The target was a G domain-containing protein from Flavobacteriales: MKKIFILKGISNTGKTTKINQTVDWIITNYGCPNTVGYDPNNLEKDTFGVLTINNLTIGINSSGDDEYQVKKVDNLKTTTGELESPDIIICSCRTRGKGRRHLTSQYGRSNGWLHVFINVEEIDKSDPTRRQNRDARILDELQTWLTGLEKL

The starting binder was an antibody Fv: VH: QVQLVQSGAEVKKPGSSVKVSCKASGYTFTSYSMNWVRQAPGQGLEYLGIIYPSYGSANYNEKFKGRVTITADKSTSTAYMELSSLRSEDTAVYYCARLGFARGQTEPSKAVWGQGTMVTVSS VL: DVVMTQSPLSLPVTLGQPASISCRSSQSLLDIFGVTQLYWFQQRPGQSPRRLIYQVSNRDSGVPDRFSGSGSGTDFTLKISRVEAEDVGVYYCMQRVGLTGTFGQGTKLEIK

Predicted starting complex, target first:
């Protein structure tokens, strides 16, 4: 079953940065070409493309603040002679709206997708400890899903 | 020449903390993860955790969560491991190691280990 | 909470003879990316550890071809086709399916 991991939150909560940290983690732990425009010197730069590890494909679309940006996931296609969706997609959307609805309808169970929402709560910049704890939790959650370890 | 040079041996009392440094040279520090492993005298290897210097996040062995903190300073290409609330069973040689892939490579780089740092916890 | 179990824990071997070290995990080491996260390390007396094998069967740079790794799922083997004097030391398997690794207990290889 194909899997889509969706960071869900309002604008300016660092969704792009967290996806890019996950991209860096994938690249450094599994080794693959950086085909998504990831810039280790600018974690706020949006990423888009497909990473390949062995025969597994991971689609990345870090921008998700409007419907147009979210729908770019539909253009994440791989080929081995045919256009196919990636095995795994990591993307973002707002908490509500047409972008989120697009993801749930097109990448839902009826279309062969397990979708997982990861909430990115808004935390005031004046509380850096809570922001750091949120960011660590989100990254740990993504990494745990991507390692395939079963919850005991 | 790729090198990991660790800080010198330390003698600590129970209940105190120790911070071991690992200075990297000969490669791009932010392109690799850094691992921390320890070995008590006459015992096997025990994994402590890993840090990703490019964004500063670390993962910890659950056994040590709450007592271990792993950090990195990109400006000095130095990783740190701090272990708090020391006990006699924390007496060990502590190693840093580069074991992973450089960003954008499909094969891992040759593994590199620090020389080890002996930490002795005694009253 | 992946447990790694090695056997034997002590391995006396005659020079020039083969050696085989078994490693078993409490769960599959195959991750979601289709990578089996099993590694082998050697530690010679008085030295830092050295990685021999990554991802089951791939030799690290500079590792002699007399070392080979094999296995799948939960059962893995390190083989030395002809033991040399420099092979004395302790051998560890390690998993990295999780966010951090776990080592086996180690196998001490000695020359008879």

The site included a helix carrying D24, W25, T28, N29 and Y30, and a hydrophobic patch formed by I53, L56, I58, I88 and L146. Target residues appear without a prefix, while H: and L: mark the binder's heavy and light chains, each numbered sequentially. All structures and binding outcomes here were computed rather than measured.

In round 1, H:I50N with L:F33P greatly weakened predicted binding. H:I50 had made no stable contact, but L:F33 had rested against Y30 and the hydrophobic patch, which proline probably could not cover. The variant could not be placed reliably, so its own contacts were unknown.

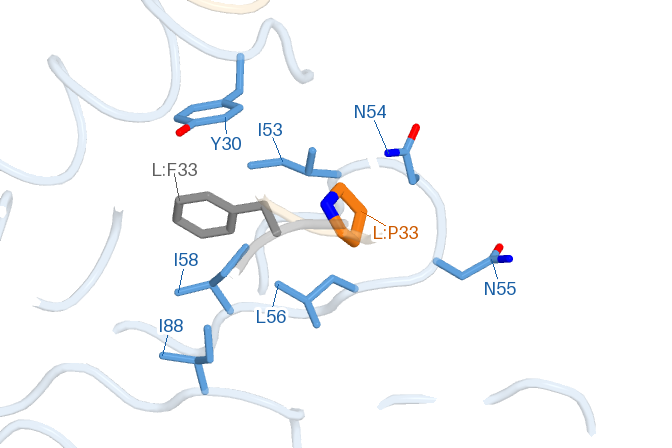
L:F33P on the earlier pose near Y30, I53 and I88, with the old side chain gray, the new one orange and target residues blue. Each close-up shows one of several predicted models, with close polar atoms joined by dashes; only those that persist from model to model count as bonds in the text.

In round 2, the model estimated that H:N59L, L:I32W and L:G98Q sharply diminished binding. L:I32 had contacted K3, I88 and L146, while the other two only grazed the target. Tryptophan may have been too bulky, though no dependable structure emerged to show it.

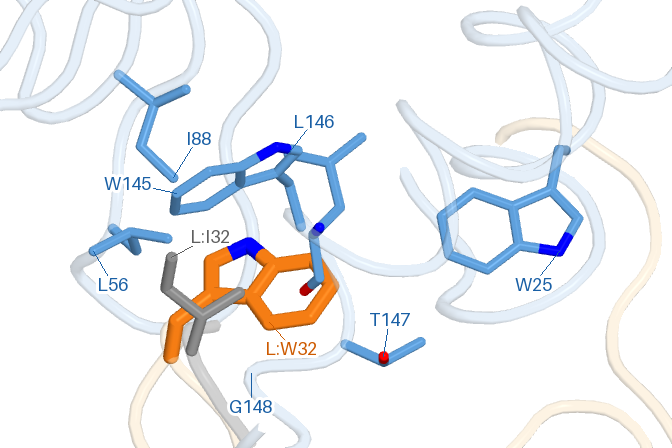
L:I32W on the earlier pose, near I88 and L146.

With H:F101N and H:Q105I in round 3, the predicted interaction suffered badly and its geometry became uncertain. H:F101 had lain along T28 through G31, and the H:Q105 backbone had hydrogen-bonded to that of C32. Small, polar asparagine was plausibly a poor substitute for the ring.

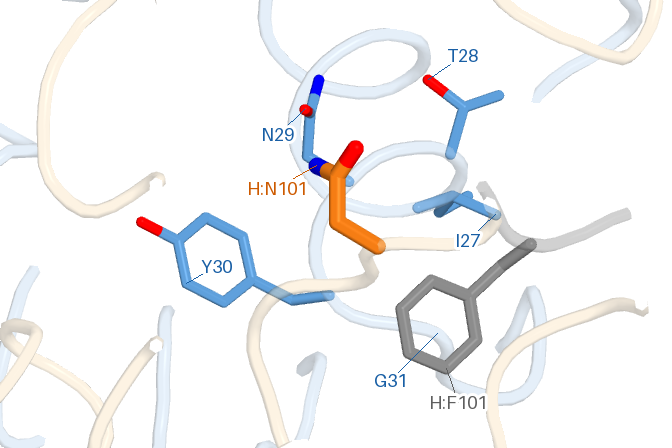
H:F101N on the earlier pose, beside I27 through G31.

Round 4 tried H:F101E, L:I32R and L:G34R, which greatly lowered predicted affinity and left no trustworthy pose. Charges replaced two hydrophobic contact residues and a glycine whose backbone had bonded to N54. Any of these could have been costly.

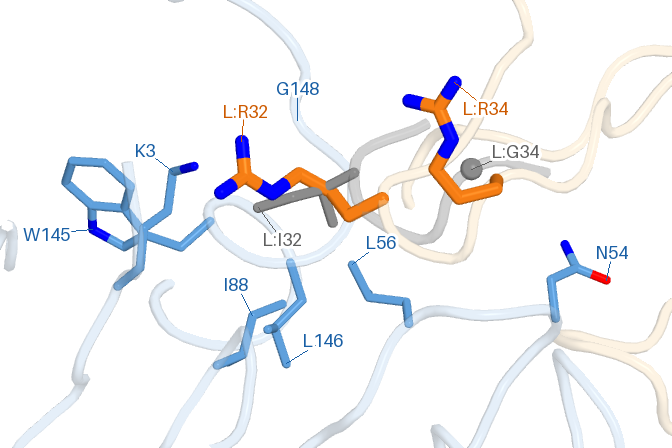
L:I32R and L:G34R on the earlier pose, near N54, I88 and L146.

Introduced in round 5, H:I50T, H:G104I and L:F33W severely compromised modelled affinity. H:G104 had brushed I27 and the C32 to N34 loop. Added bulk there or at the closely surrounded L:F33 may have caused crowding, but the complex was too uncertain to tell.

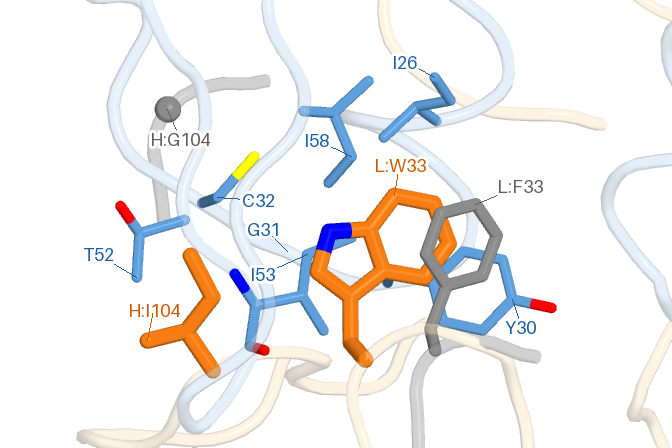
L:F33W and H:G104I on the earlier pose, near Y30, C32 and I53.

In round 6, H:F101L with L:L99V weakened predicted binding by a wide margin, without a reliable pose. Both mutations kept hydrophobic character but shrank the side chain, suggesting that shape mattered against T28 through G31, or where L:L99 had met Q143.

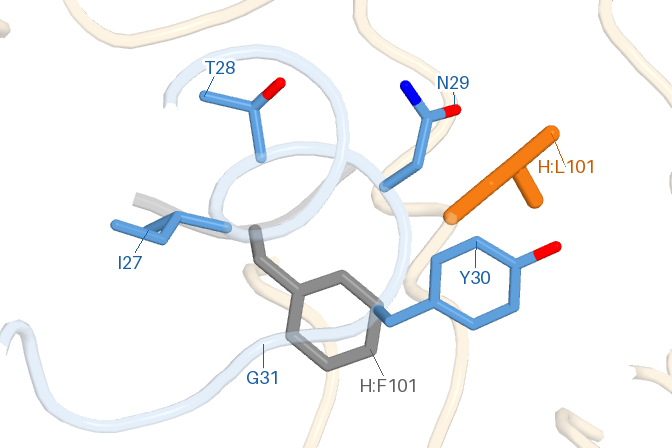
H:F101L on the earlier pose, beside I27 through G31.

For round 7, H:Y52F and H:S54K were estimated to diminish binding steeply. H:Y52 had hydrogen-bonded to W25 and N29, and H:S54 to D24. The new contacts were unresolved, but losing both hydroxyls probably outweighed any attraction between lysine and D24.

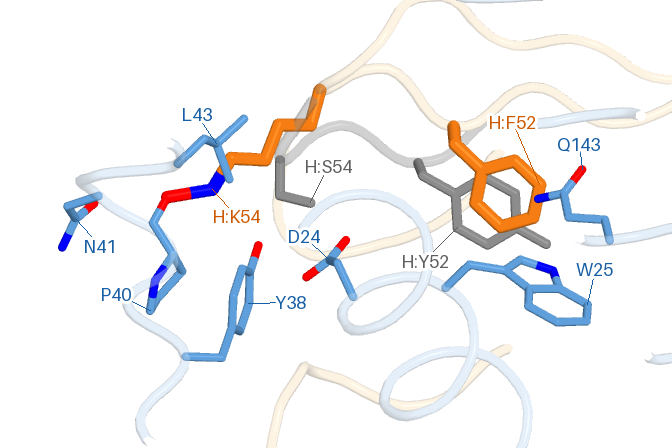
H:Y52F and H:S54K near D24, W25 and P40.

The modelled interaction of the round 8 variant, H:Y55R with L:F33M, suffered heavily, and no clear placement emerged. H:Y55 had leaned on Q21, D24 and L139. Trading two aromatic rings for flexible chains likely sacrificed packing.

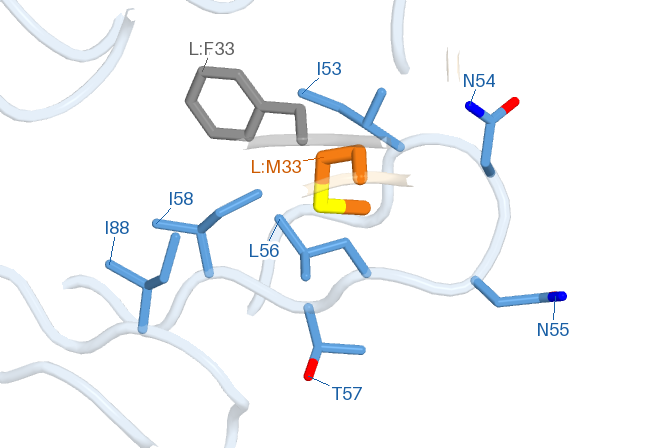
L:F33M on the earlier pose, near I53, L56, I58 and I88.

Round 9 combined H:Y52T, H:G104V and L:F33M, which cut predicted affinity drastically and left the pose in doubt. Threonine probably could not reach W25 and N29 as tyrosine had, though the other mutations may also have contributed.

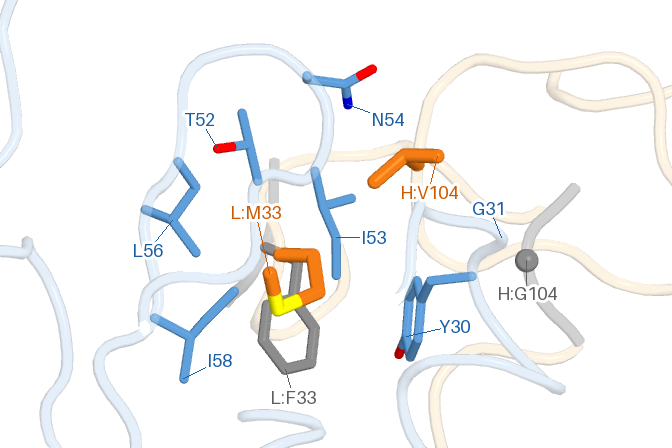
L:F33M and H:G104V on the earlier pose, near Y30, G31 and I53.

Introduced into the still unchanged starting design in round 10, H:A102P, H:G104S and L:Q37R improved predicted affinity. Where L:Q37 had only grazed Y30, the longer arginine packed against it and hydrogen-bonded to both N29 and Y30. H:P102 lightly touched I27, H:S104 made no lasting contact, and H:Q105 gained packing on P33. Arginine seemed the likeliest contributor, although it was not tested alone. All three mutations were carried forward in the best design so far.

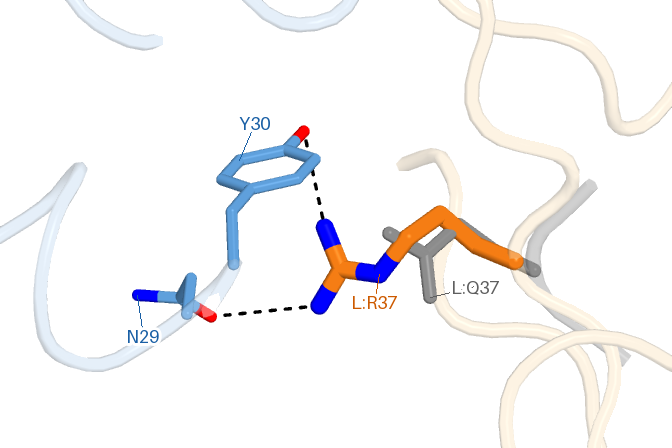
L:Q37R beside N29 and Y30.

In round 11, adding H:G100A, L:G34V and L:G98S greatly weakened predicted binding, with no credible pose. These glycines had sat near T28, N54 and T147 respectively. Side chains may have crowded the interface or distorted the loops, perhaps breaking the backbone bond from L:G34 to N54.

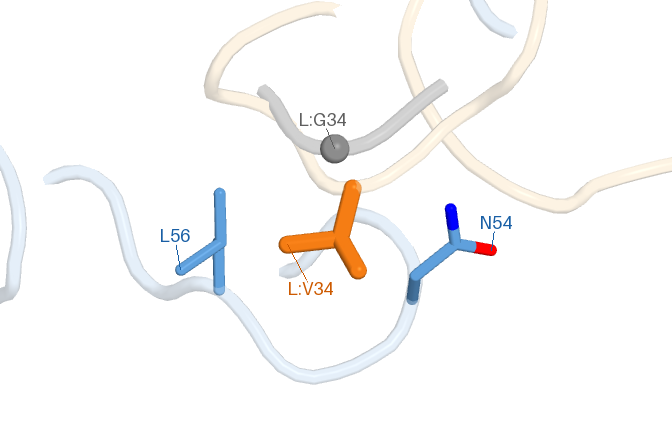
L:G34V on the earlier pose, near N54 and L56.

In round 12, the model estimated that H:F101Y with L:R96G diminished binding. Tyrosine kept the phenylalanine's packing and its backbone bond to T28, whereas glycine lost the arginine's hydrogen bond to N29, the more likely cause. Elsewhere, H:Y55 gained a bond to the Q21 backbone and L:I32 lost contact with F5.

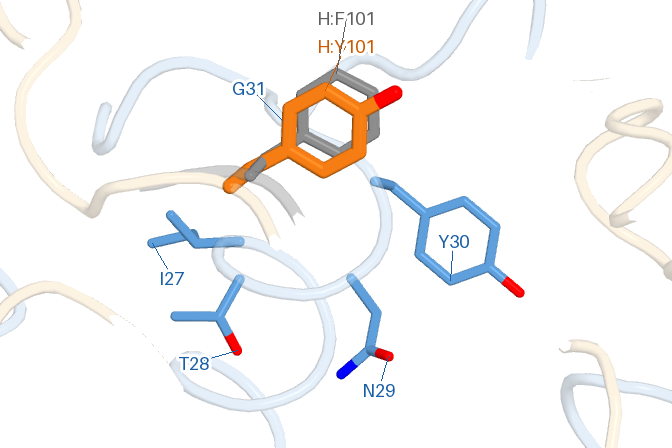
H:F101Y beside I27 through G31.

With H:Y55P, H:R103K and L:D31I in round 13, the computed interaction suffered severely and could not be modelled with confidence. Proline removed a packing ring, and isoleucine lacked the carboxylate suited to bonding with Y30. Lysine kept its charge but may not have reproduced the salt bridge from H:R103 to D24.

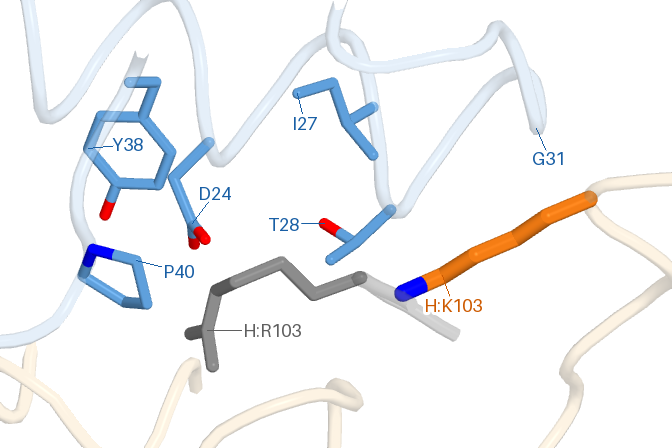
H:R103K on the earlier pose, near D24 and P40.

Round 14 paired L:D31N with L:V35I, which improved predicted affinity over the round 10 design. L:N31 kept the hydrogen bond to Y30, though not the packing. L:I35 still contacted Y30 and, with its extra carbon, also reached I53, plausibly covering more hydrophobic surface. L:R37 exchanged its bond to Y30 for one to the N29 backbone. This became the best design so far.

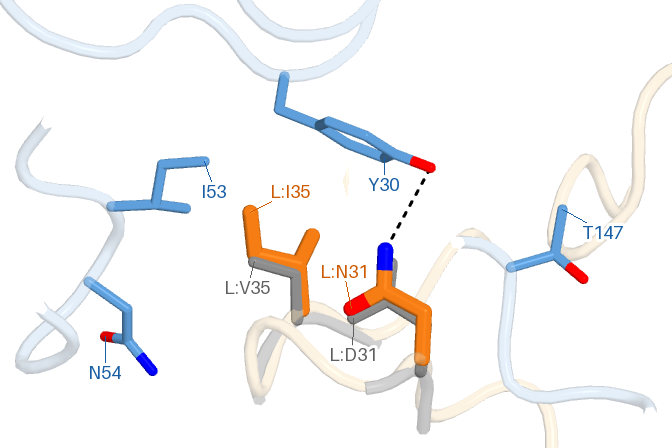
L:V35I and L:D31N near Y30, I53, N54 and T147.

In round 15, H:F101D, H:Q105I and L:R96Y strongly weakened predicted binding and left the binder's position unclear. Aspartate probably suited the H:F101 packing surface poorly, while the other mutations put contacts with P33 and N29 at risk.

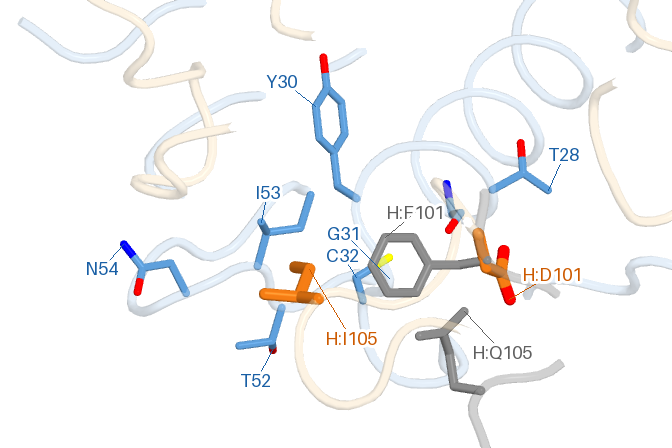
H:Q105I and H:F101D on the earlier pose, near T28, Y30 and C32.

In round 16, H:Q105S, L:N31D and L:I32F were estimated to diminish binding greatly. Serine lost the packing on P33. L:F32 kept L146 and gained K3 but gave up F5, I88 and T147, suggesting that a ring fitted worse than isoleucine. The restored L:D31 still bonded to Y30 and packed against Y30 and T147, making it a less obvious cause.

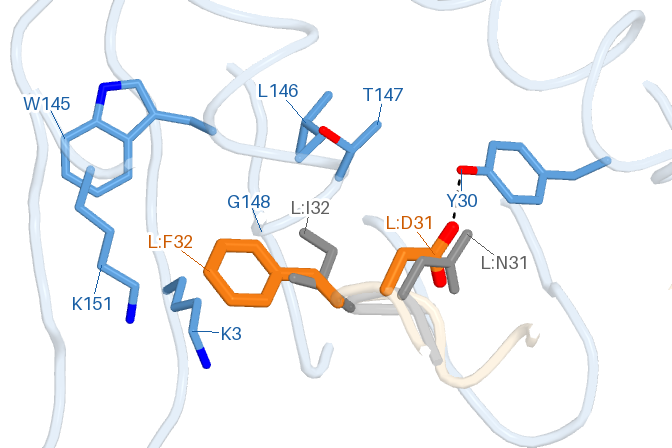
L:I32F and L:N31D near K3, Y30, L146 and T147.

The best design overall came from round 14 and carried H:A102P, H:G104S, L:D31N, L:V35I and L:Q37R. It had a confidently modelled interface and was predicted to bind far better than the start: VH: QVQLVQSGAEVKKPGSSVKVSCKASGYTFTSYSMNWVRQAPGQGLEYLGIIYPSYGSANYNEKFKGRVTITADKSTSTAYMELSSLRSEDTAVYYCARLGFPRSQTEPSKAVWGQGTMVTVSS VL: DVVMTQSPLSLPVTLGQPASISCRSSQSLLNIFGITRLYWFQQRPGQSPRRLIYQVSNRDSGVPDRFSGSGSGTDFTLKISRVEAEDVGVYYCMQRVGLTGTFGQGTKLEIK

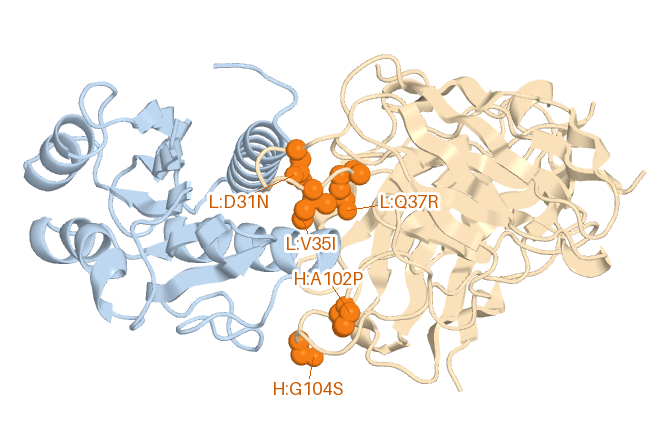
The final complex, with the target pale blue, the binder pale orange and side chains that differ from the start as orange spheres.

Against this target, the predictions favored hydrogen bonds focused on N29 and Y30, supplied by H:Y52, L:N31, L:R37 and L:R96, with D24 met by the H:S54 hydroxyl and the H:R103 charge. They favored aromatic rings along that helix at H:Y55 and H:F101. At the hydrophobic patch, the preferred arrangement was L:F33 flanked by branched aliphatic side chains at L:I32 and L:I35, with L:G34 offering its backbone to N54.

Because mutations always came in groups, the warnings for individual positions remained inferences. The predictions disfavored variants that lost the ring at H:F101, replaced L:F33 or either interface tyrosine, enlarged L:I32 or L:G34, or removed a hydrogen-bond partner of N29. The predicted gains came in designs that preserved these anchors while neighboring side chains reached further toward N29, Y30 and I53.